# Designing a nanobody against a DUF4258 protein

The target is a DUF4258 domain-containing protein, or possibly one domain of it, from unclassified Candidatus Bathyarchaeota.

Target sequence: MAIQISHPFMSVVLEALRRGIKFTDHAFQVMYSAERMITVDEVVEAVCDGDIIEDYPDDPRGHSCLILGFTRQRRPIHIVCAPKDEFLVIVTAYEPTLNKWAPNFRVRRKT

Starting nanobody, numbered sequentially along the chain: DVQLVESGGGLVQPGGSLRLSCAASESISGFKLDAWYRQGPGEQRELVAVIRRRGRTIYADSVKGRFTISRDNAKNMVYLLMSNLRPEDTAVYYCNRLLGSPWGQGTQVTVSS

The two are predicted to dock like this:
Amino acid sequence: MAIQISHPFMSVVLEALRRGIKFTDHAFQVMYSAERMITVDEVVEAVCDGDIIEDYPDDPRGHSCLILGFTRQRRPIHIVCAPKDEFLVIVTAYEPTLNKWAPNFRVRRKT
Amino acid sequence: DVQLVESGGGLVQPGGSLRLSCAASESISGFKLDAWYRQGPGEQRELVAVIRRRGRTIYADSVKGRFTISRDNAKNMVYLLMSNLRPEDTAVYYCNRLLGSPWGQGTQVTVSS
Repeated sequence: MAIQISHPFMSVVLEALRRGIKFTDHAFQVMYSAERMITVDEVVEAVCDGDIIEDYPDDPRGHSCLILGFTRQRRPIHIVCAPKDEFLVIVTAYEPTLNKWAPNFRVRRKT
Repeated sequence: DVQLVESGGGLVQPGGSLRLSCAASESISGFKLDAWYRQGPGEQRELVAVIRRRGRTIYADSVKGRFTISRDNAKNMVYLLMSNLRPEDTAVYYCNRLLGSPWGQGTQVTVSS
């Protein structure tokens, strides 16, 4: 059992997800246009077992974050989401690429 | 579609221990989050502990080091082992899962002092 150093915002995200989930039109467009389509269930899996890798407390649309998670088939998914009072908003979800991310998908490459 | 039934609450002295159980009508090995919540007198329901895929856990700061969430997929059970109980742990405890799980009746834990 590892020491649990979770991002403090993670429990806020998970509690919002328990109450409900909503996808923006942009999120659906990105998910369904991907070479391998990303399903709603895969996004839920990735958030449930994911880690916050970037925090956006000053996002004008509300406090949001970037989560890296893995589906049960070990597919890496990045999710930008914002917890609200009654649900978690999924702003976008995509499979990260090595063009923009280090191989662990946690650190952006310098460009 | 999953029924969750909490049990194992009771009256206990400060410093004591209890193990709460959450029985599920369907397999726990799905994609859902398993969690314990509590609601004290006059308070809102709050998250206590979460168990994630592969046994990864998150605890509220107020219970860290004293409570342990666990899961037995073969028995469709989720547990909360509570140790070193304090009067402020007095609450109705609920288990729940992601999306659409209704709240059950809960199980009362009373730490008398």

Every structure and outcome here is computed from a predicted interface, and nothing is measured.

## Trial 1: G55H/R97F

We begin with G55H in the nanobody's CDR2 and R97F in CDR3, and the variant ranks about level with the starting design. Both substitutions introduce rings, but neither design has a reliable placement on the target, so we have no contacts to compare. The start remains our best design so far, the incumbent.

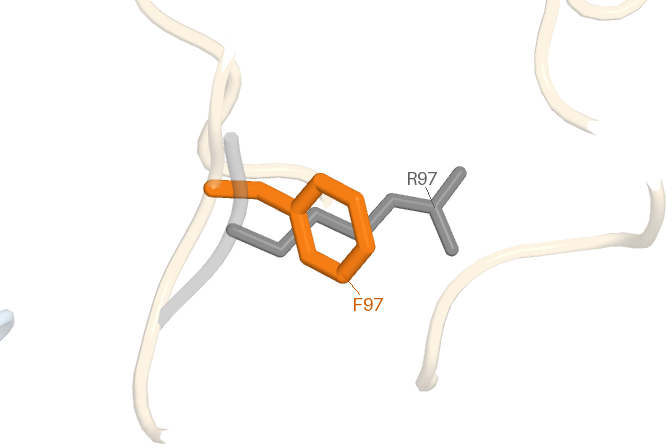
R97F, with no target residue near enough to draw; close-ups show the old side chain in gray, the new in orange and target residues in blue. Dashes in these pictures mark polar contacts in a single prediction; a bond that most other predictions lack is treated as absent in the text.

## Trial 2: R53H/R56Y/N96E/L98Y

With R53H/R56Y in CDR2 and N96E/L98Y in CDR3, the variant scores below the incumbent. It gives up two arginines and gains an acid, a considerable shift in charge. Its position on the target is still uncertain, so we cannot say whether charge is the cause.

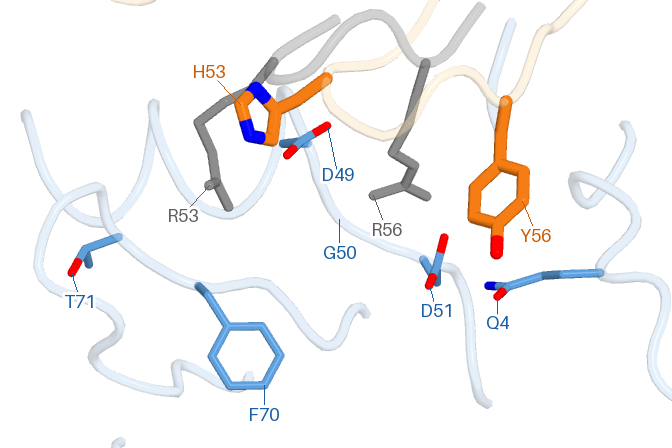
R56Y and R53H, with target Q4, D49, D51 and F70.

## Trial 3: F31K/R52W/R56H

Next come F31K in CDR1 and R52W/R56H in CDR2, which are predicted to diminish binding. CDR1 trades a ring for a positive charge, while CDR2 does the reverse twice. No dependable interface emerges to explain the result.

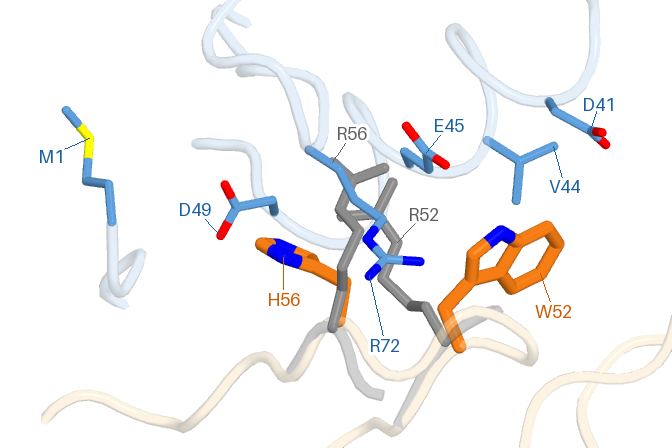
R52W and R56H near target D41, E45 and D49, with the old binder overlaid on the new pose.

## Trial 4: F31Y/L33M/R56K/L98Y

The combination F31Y/L33M/R56K/L98Y, spanning all three CDRs, ranks worse. These are gentler changes, and lysine preserves the charge at binder position 56, but the placement remains unresolved and no single substitution can be blamed.

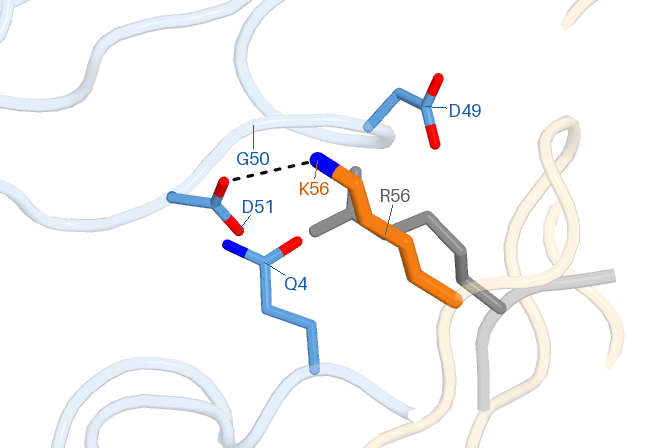
R56K, with target Q4, D49, G50 and D51.

## Trial 5: L33F/R52E/R53S/I58S

Now we pair L33F in CDR1 with R52E/R53S/I58S in CDR2, and the variant is predicted to bind more weakly. CDR2 has one charge reversed, another removed and a hydrophobic side chain made polar. Again the model is too uncertain to supply a structural reason.

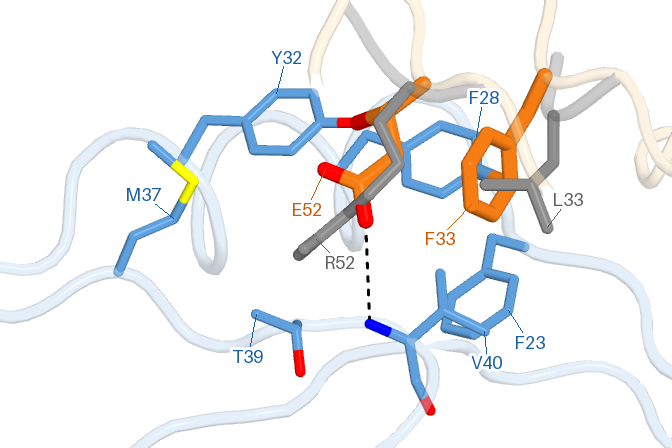
R52E and L33F near target F23, F28, Y32 and M37, with the old binder overlaid on the new pose.

## Trial 6: R56Y/Y59V/L99F

R56Y/Y59V in CDR2, together with L99F in CDR3, is expected to reduce affinity. Rings arrive at two positions and leave a third, without settling where the nanobody sits. We still hold the starting design.

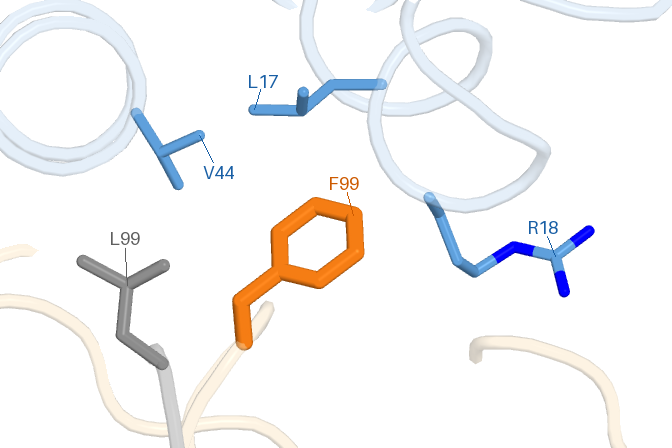
L99F near target L17, R18 and V44, with the old binder overlaid on the new pose.

## Trial 7: K32L/T57L/L99I

K32L/T57L/L99I changes one residue in each CDR, and the variant is predicted to bind more tightly. For the first time, we have an interface we can read. Binder L32 rests against target E45 and C48, I99 nestles against target L17 and V44, and L57 just grazes target Q4 and S6.

Aliphatic side chains plausibly suit the nonpolar surface that L17, V44 and C48 offer on the target's helices, though the three substitutions share the credit. All are carried forward in the new incumbent.

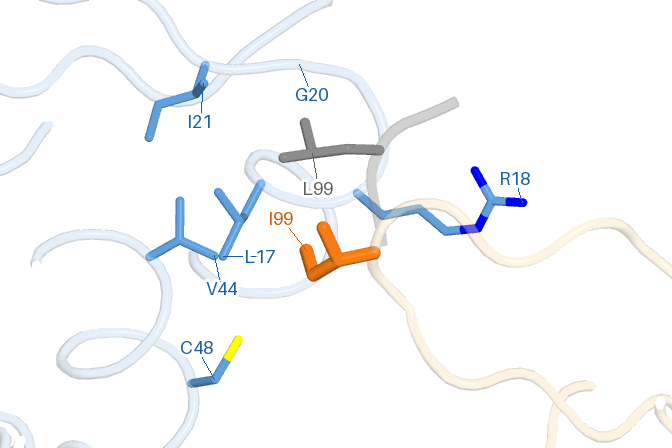
L99I, with target L17, R18, I21, V44 and C48.

## Trial 8: I58N/L98G

With I58N in CDR2 and L98G in CDR3, the design scores far below the incumbent. Binder I58 had been lying against target S6 and M10, and L98 against target L14 and R18. Removing both hydrophobic side chains may leave this design too little to hold on with, and its placement becomes uncertain.

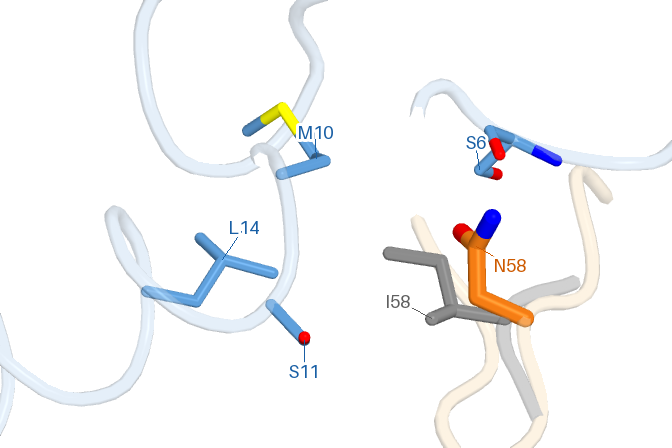
I58N near target S6, M10, S11 and L14, with the variant overlaid on the earlier design's pose.

## Trial 9: L32V/L33F/R53I

L32V/L33F in CDR1 and R53I in CDR2 are predicted to diminish binding sharply. In the incumbent, both leucines contact target C48, and binder R53 forms a salt bridge with target D49. Valine has less reach, phenylalanine needs more room, and isoleucine cannot pair with an acid. Any of these could explain why the model no longer finds a clear binding mode.

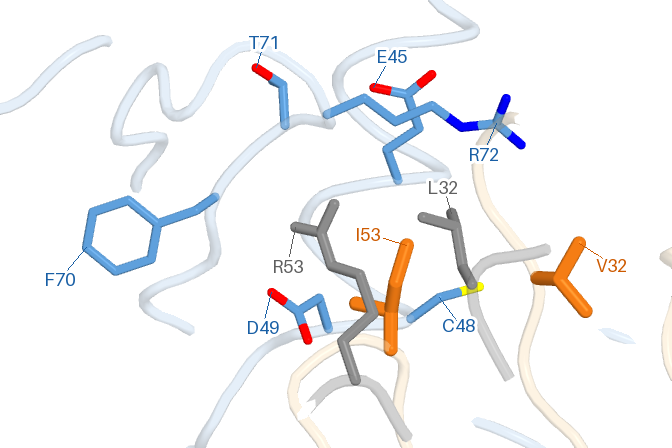
R53I and L32V near target E45, C48, D49 and R72, with the variant overlaid on the earlier design's pose.

## Trial 10: L33Y

Here is a single substitution in CDR1, L33Y, and it ranks worse. Yet the tyrosine keeps leucine's contact with target C48 and reaches target L14 as well, while binder L57 picks up target I3.

One possible cost lies next door, where binder R53 now comes close to target R72, setting two positive charges together. Extra contacts alone do not ensure a better ranking, and the incumbent keeps L33.

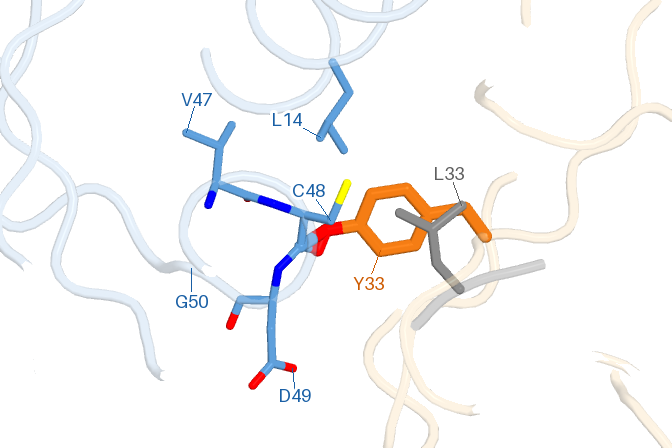
L33Y, with target L14, V47, C48 and D49.

## Trial 11: D34M/G55S/I58N/L98G

Now I58N/L98G returns alongside D34M in CDR1 and G55S in CDR2, and the set is expected to enhance affinity. Binder S55 touches target I3 and forms a backbone hydrogen bond with target Q4, where glycine had no lasting contact. N58 replaces isoleucine's nonpolar contacts with hydrogen bonds to target S6, S11 and the backbone of H7. G98 only brushes target R18, and position 34 has no stable contact before or after.

Elsewhere, framework Y37 gains a hydrogen bond to target R18, and binder R52 settles against target M10 and L14. Binder L33, L47 and W103 lose their packing against target C48, E15 and R18, respectively.

Compare trial 8: adding D34M/G55S turns a large loss into a gain. Serine may help by steadying CDR2, but we cannot separate its effect from methionine's. All four substitutions are kept.

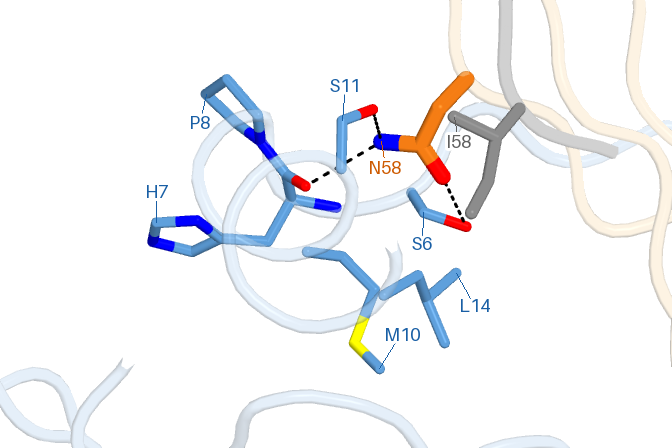
I58N, with target S6, H7, M10 and S11.

## Trial 12: L57K/I99V

L57K in CDR2 with I99V in CDR3 scores below the incumbent. Binder L57 had been lying across target I3 and I5, its backbone hydrogen-bonded to the backbones of target Q4 and S6. Lysine makes only glancing contact, and binder R52 also lets go of target S6, M10 and L14. Renewed contacts from binder L33 and W103 do not make up for it.

Since V99 still contacts target L17, position 57 is the likelier cause. A charged side chain probably fits poorly over two isoleucines.

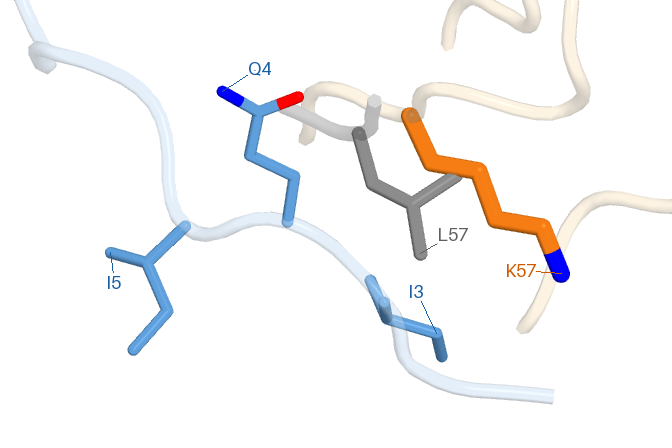
L57K, with target I3, Q4 and I5.

## Trial 13: R52I/N96Y

With R52I in CDR2 and N96Y in CDR3, the nanobody is predicted to bind far more weakly. Look at what binder R52 does on the target: it lies against M10 and L14, hydrogen-bonds to S6 and the backbones of C48 and G50, and forms a salt bridge with D51. Isoleucine can supply none of those polar interactions.

Binder N96 scarcely reaches target R18, so the arginine is the more obvious loss, although a bulky Y96 might also help unsettle the complex.

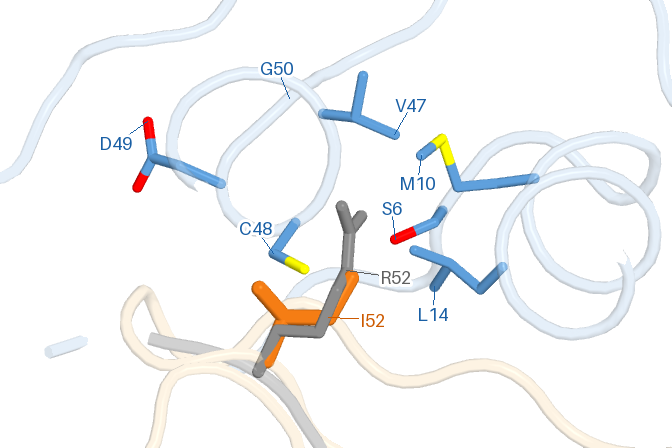
R52I near target S6, M10, L14, C48 and G50, with the variant overlaid on the earlier design's pose.

## Trial 14: R56Q

The lone CDR2 substitution R56Q is predicted to boost binding. Arginine had been contacting target Q4 and forming salt bridges with target D49 and D51; glutamine keeps only the hydrogen bond to the D49 backbone.

Binder R54 steps in, bonding to that backbone and pairing with target D51, while R52 loses its own bridge to D51, and L57 and N58 each lose a contact with target S6. Perhaps the cluster of arginines is less crowded, but the contacts do not clearly explain the gain. Q56 joins the incumbent.

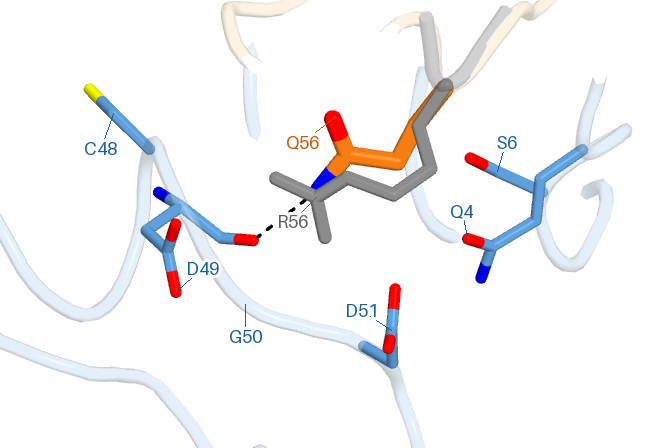
R56Q, with target Q4, D49, G50 and D51.

## Trial 15: G30K/N58Y

G30K in CDR1 plus N58Y in CDR2 ranks far worse. The backbone of binder G30 had been hydrogen-bonded to target R72, while N58 bonded to target S6 and the H7 backbone and touched S11. Lysine could bring a like charge near R72, and tyrosine may be too large for asparagine's niche. With no trustworthy pose for the variant, both ideas remain open.

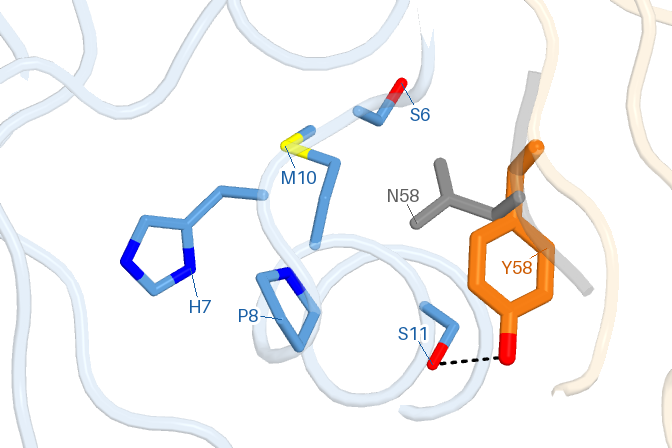
N58Y, with target S6, H7, P8, M10 and S11.

## Trial 16: R52M/R53Y

Two neighboring CDR2 substitutions, R52M/R53Y, are expected to reduce affinity greatly. Methionine can mimic the nonpolar stem of binder R52, but not its hydrogen bonds to target S6, C48 and G50. Tyrosine cannot keep the salt bridge from binder R53 to target D49. The placement becomes unreliable, which fits a need for arginine's polar tip at one or both positions.

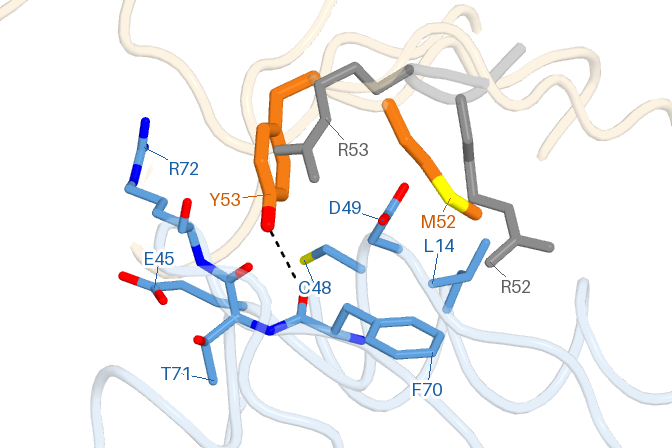
R52M and R53Y, with target L14, E45, C48, D49 and R72.

## Trial 17: L33Y/Q56R

L33Y returns in CDR1, Q56R restores the CDR2 arginine, and the variant scores above the incumbent. Binder Y33 sits firmly against target L14 and C48, which leucine only skimmed. R56 regains target Q4 and its salt bridges to D49 and D51, and bonds to the backbones of D49 and G50.

Binder R52 recovers its bridge to target D51, and S55 and Y59 gain contacts with target I3 and I5. Meanwhile, binder G30 and L32 release target R72, and R54 loses its bond to the target D49 backbone.

This sequence differs from the trial 11 design only by L33Y and ranks better than it, so the tyrosine that hurt in trial 10 helps in this background. It may be filling space that leucine no longer occupies well. Both substitutions go forward.

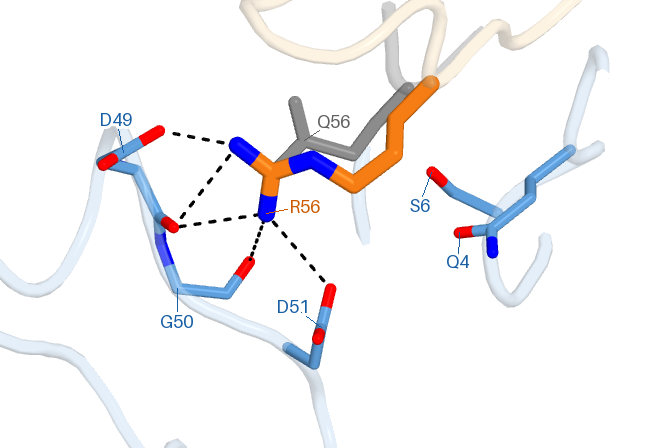
Q56R, with target Q4, S6, D49, G50 and D51.

## Trial 18: Y33L/S55G/L57T/S101G

Y33L/S55G/L57T/S101G, touching all three CDRs, is predicted to bind much more weakly. It removes the binder's ring from target L14 and C48, and changes both residues that pair with the backbone of target Q4 and S6. Glycine is more flexible than serine, and threonine offers target I3 and I5 less hydrophobic surface than leucine. Binder S101 had no persistent contact, so the other three are the likelier reasons that the pose is no longer well defined.

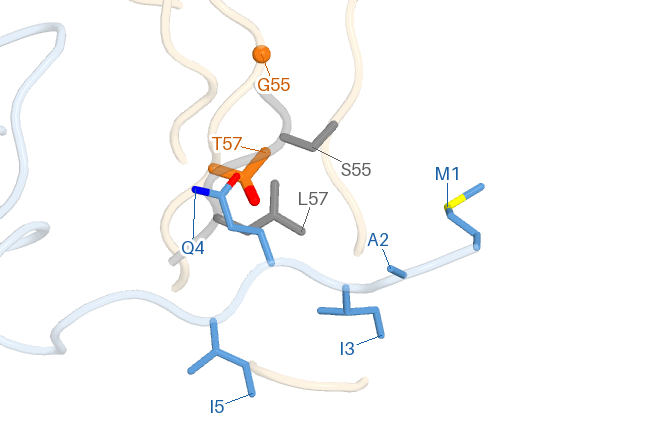
L57T and S55G, with target A2, I3, Q4 and I5.

## What the predictions favor

The best design overall comes from trial 17. It carries K32L/L33Y/D34M/G55S/T57L/I58N/L98G/L99I, ranks far better than the start and has a confidently modelled interface.

Final nanobody: DVQLVESGGGLVQPGGSLRLSCAASESISGFLYMAWYRQGPGEQRELVAVIRRRSRLNYADSVKGRFTISRDNAKNMVYLLMSNLRPEDTAVYYCNRGIGSPWGQGTQVTVSS

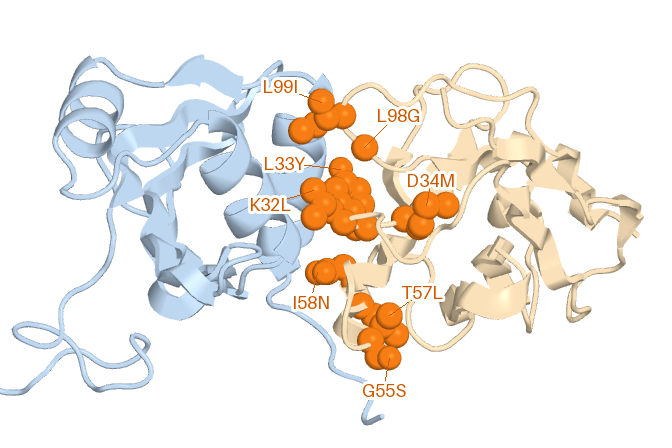
The final complex, with the target in pale blue, the binder in pale orange and side chains that differ from the start as orange spheres.

So what does this target want? Along its N-terminal loop, the predictions favor backbone pairing from CDR2 through S55 and L57, with L57 and Y59 covering the target's isoleucines. A small polar N58 suits target H7 and S11, provided M34 and S55 come with it in the combinations tried.

Around target D49 and D51, they favor positive charge from binder R52, R54 and R56. R52 appears central, combining a nonpolar stem against target M10 and L14 with a hydrogen-bonding tip, while position 56 can also take glutamine.

On the helices, they favor hydrophobic side chains: binder L32 at target C48, Y33 at L14 and C48, and I99 at L17. The framework contributes too, with Y37 hydrogen-bonding to target E15 and R18, and L47 resting on target S11.

The predictions argue against replacing binder R52 or R53 with hydrophobic residues, putting lysine or threonine at 57 or a ring at 58, and bringing positive charge near target R72. Most of these warnings come from combined substitutions, and as positions 33 and 58 show, a side chain's predicted value depends on the design around it.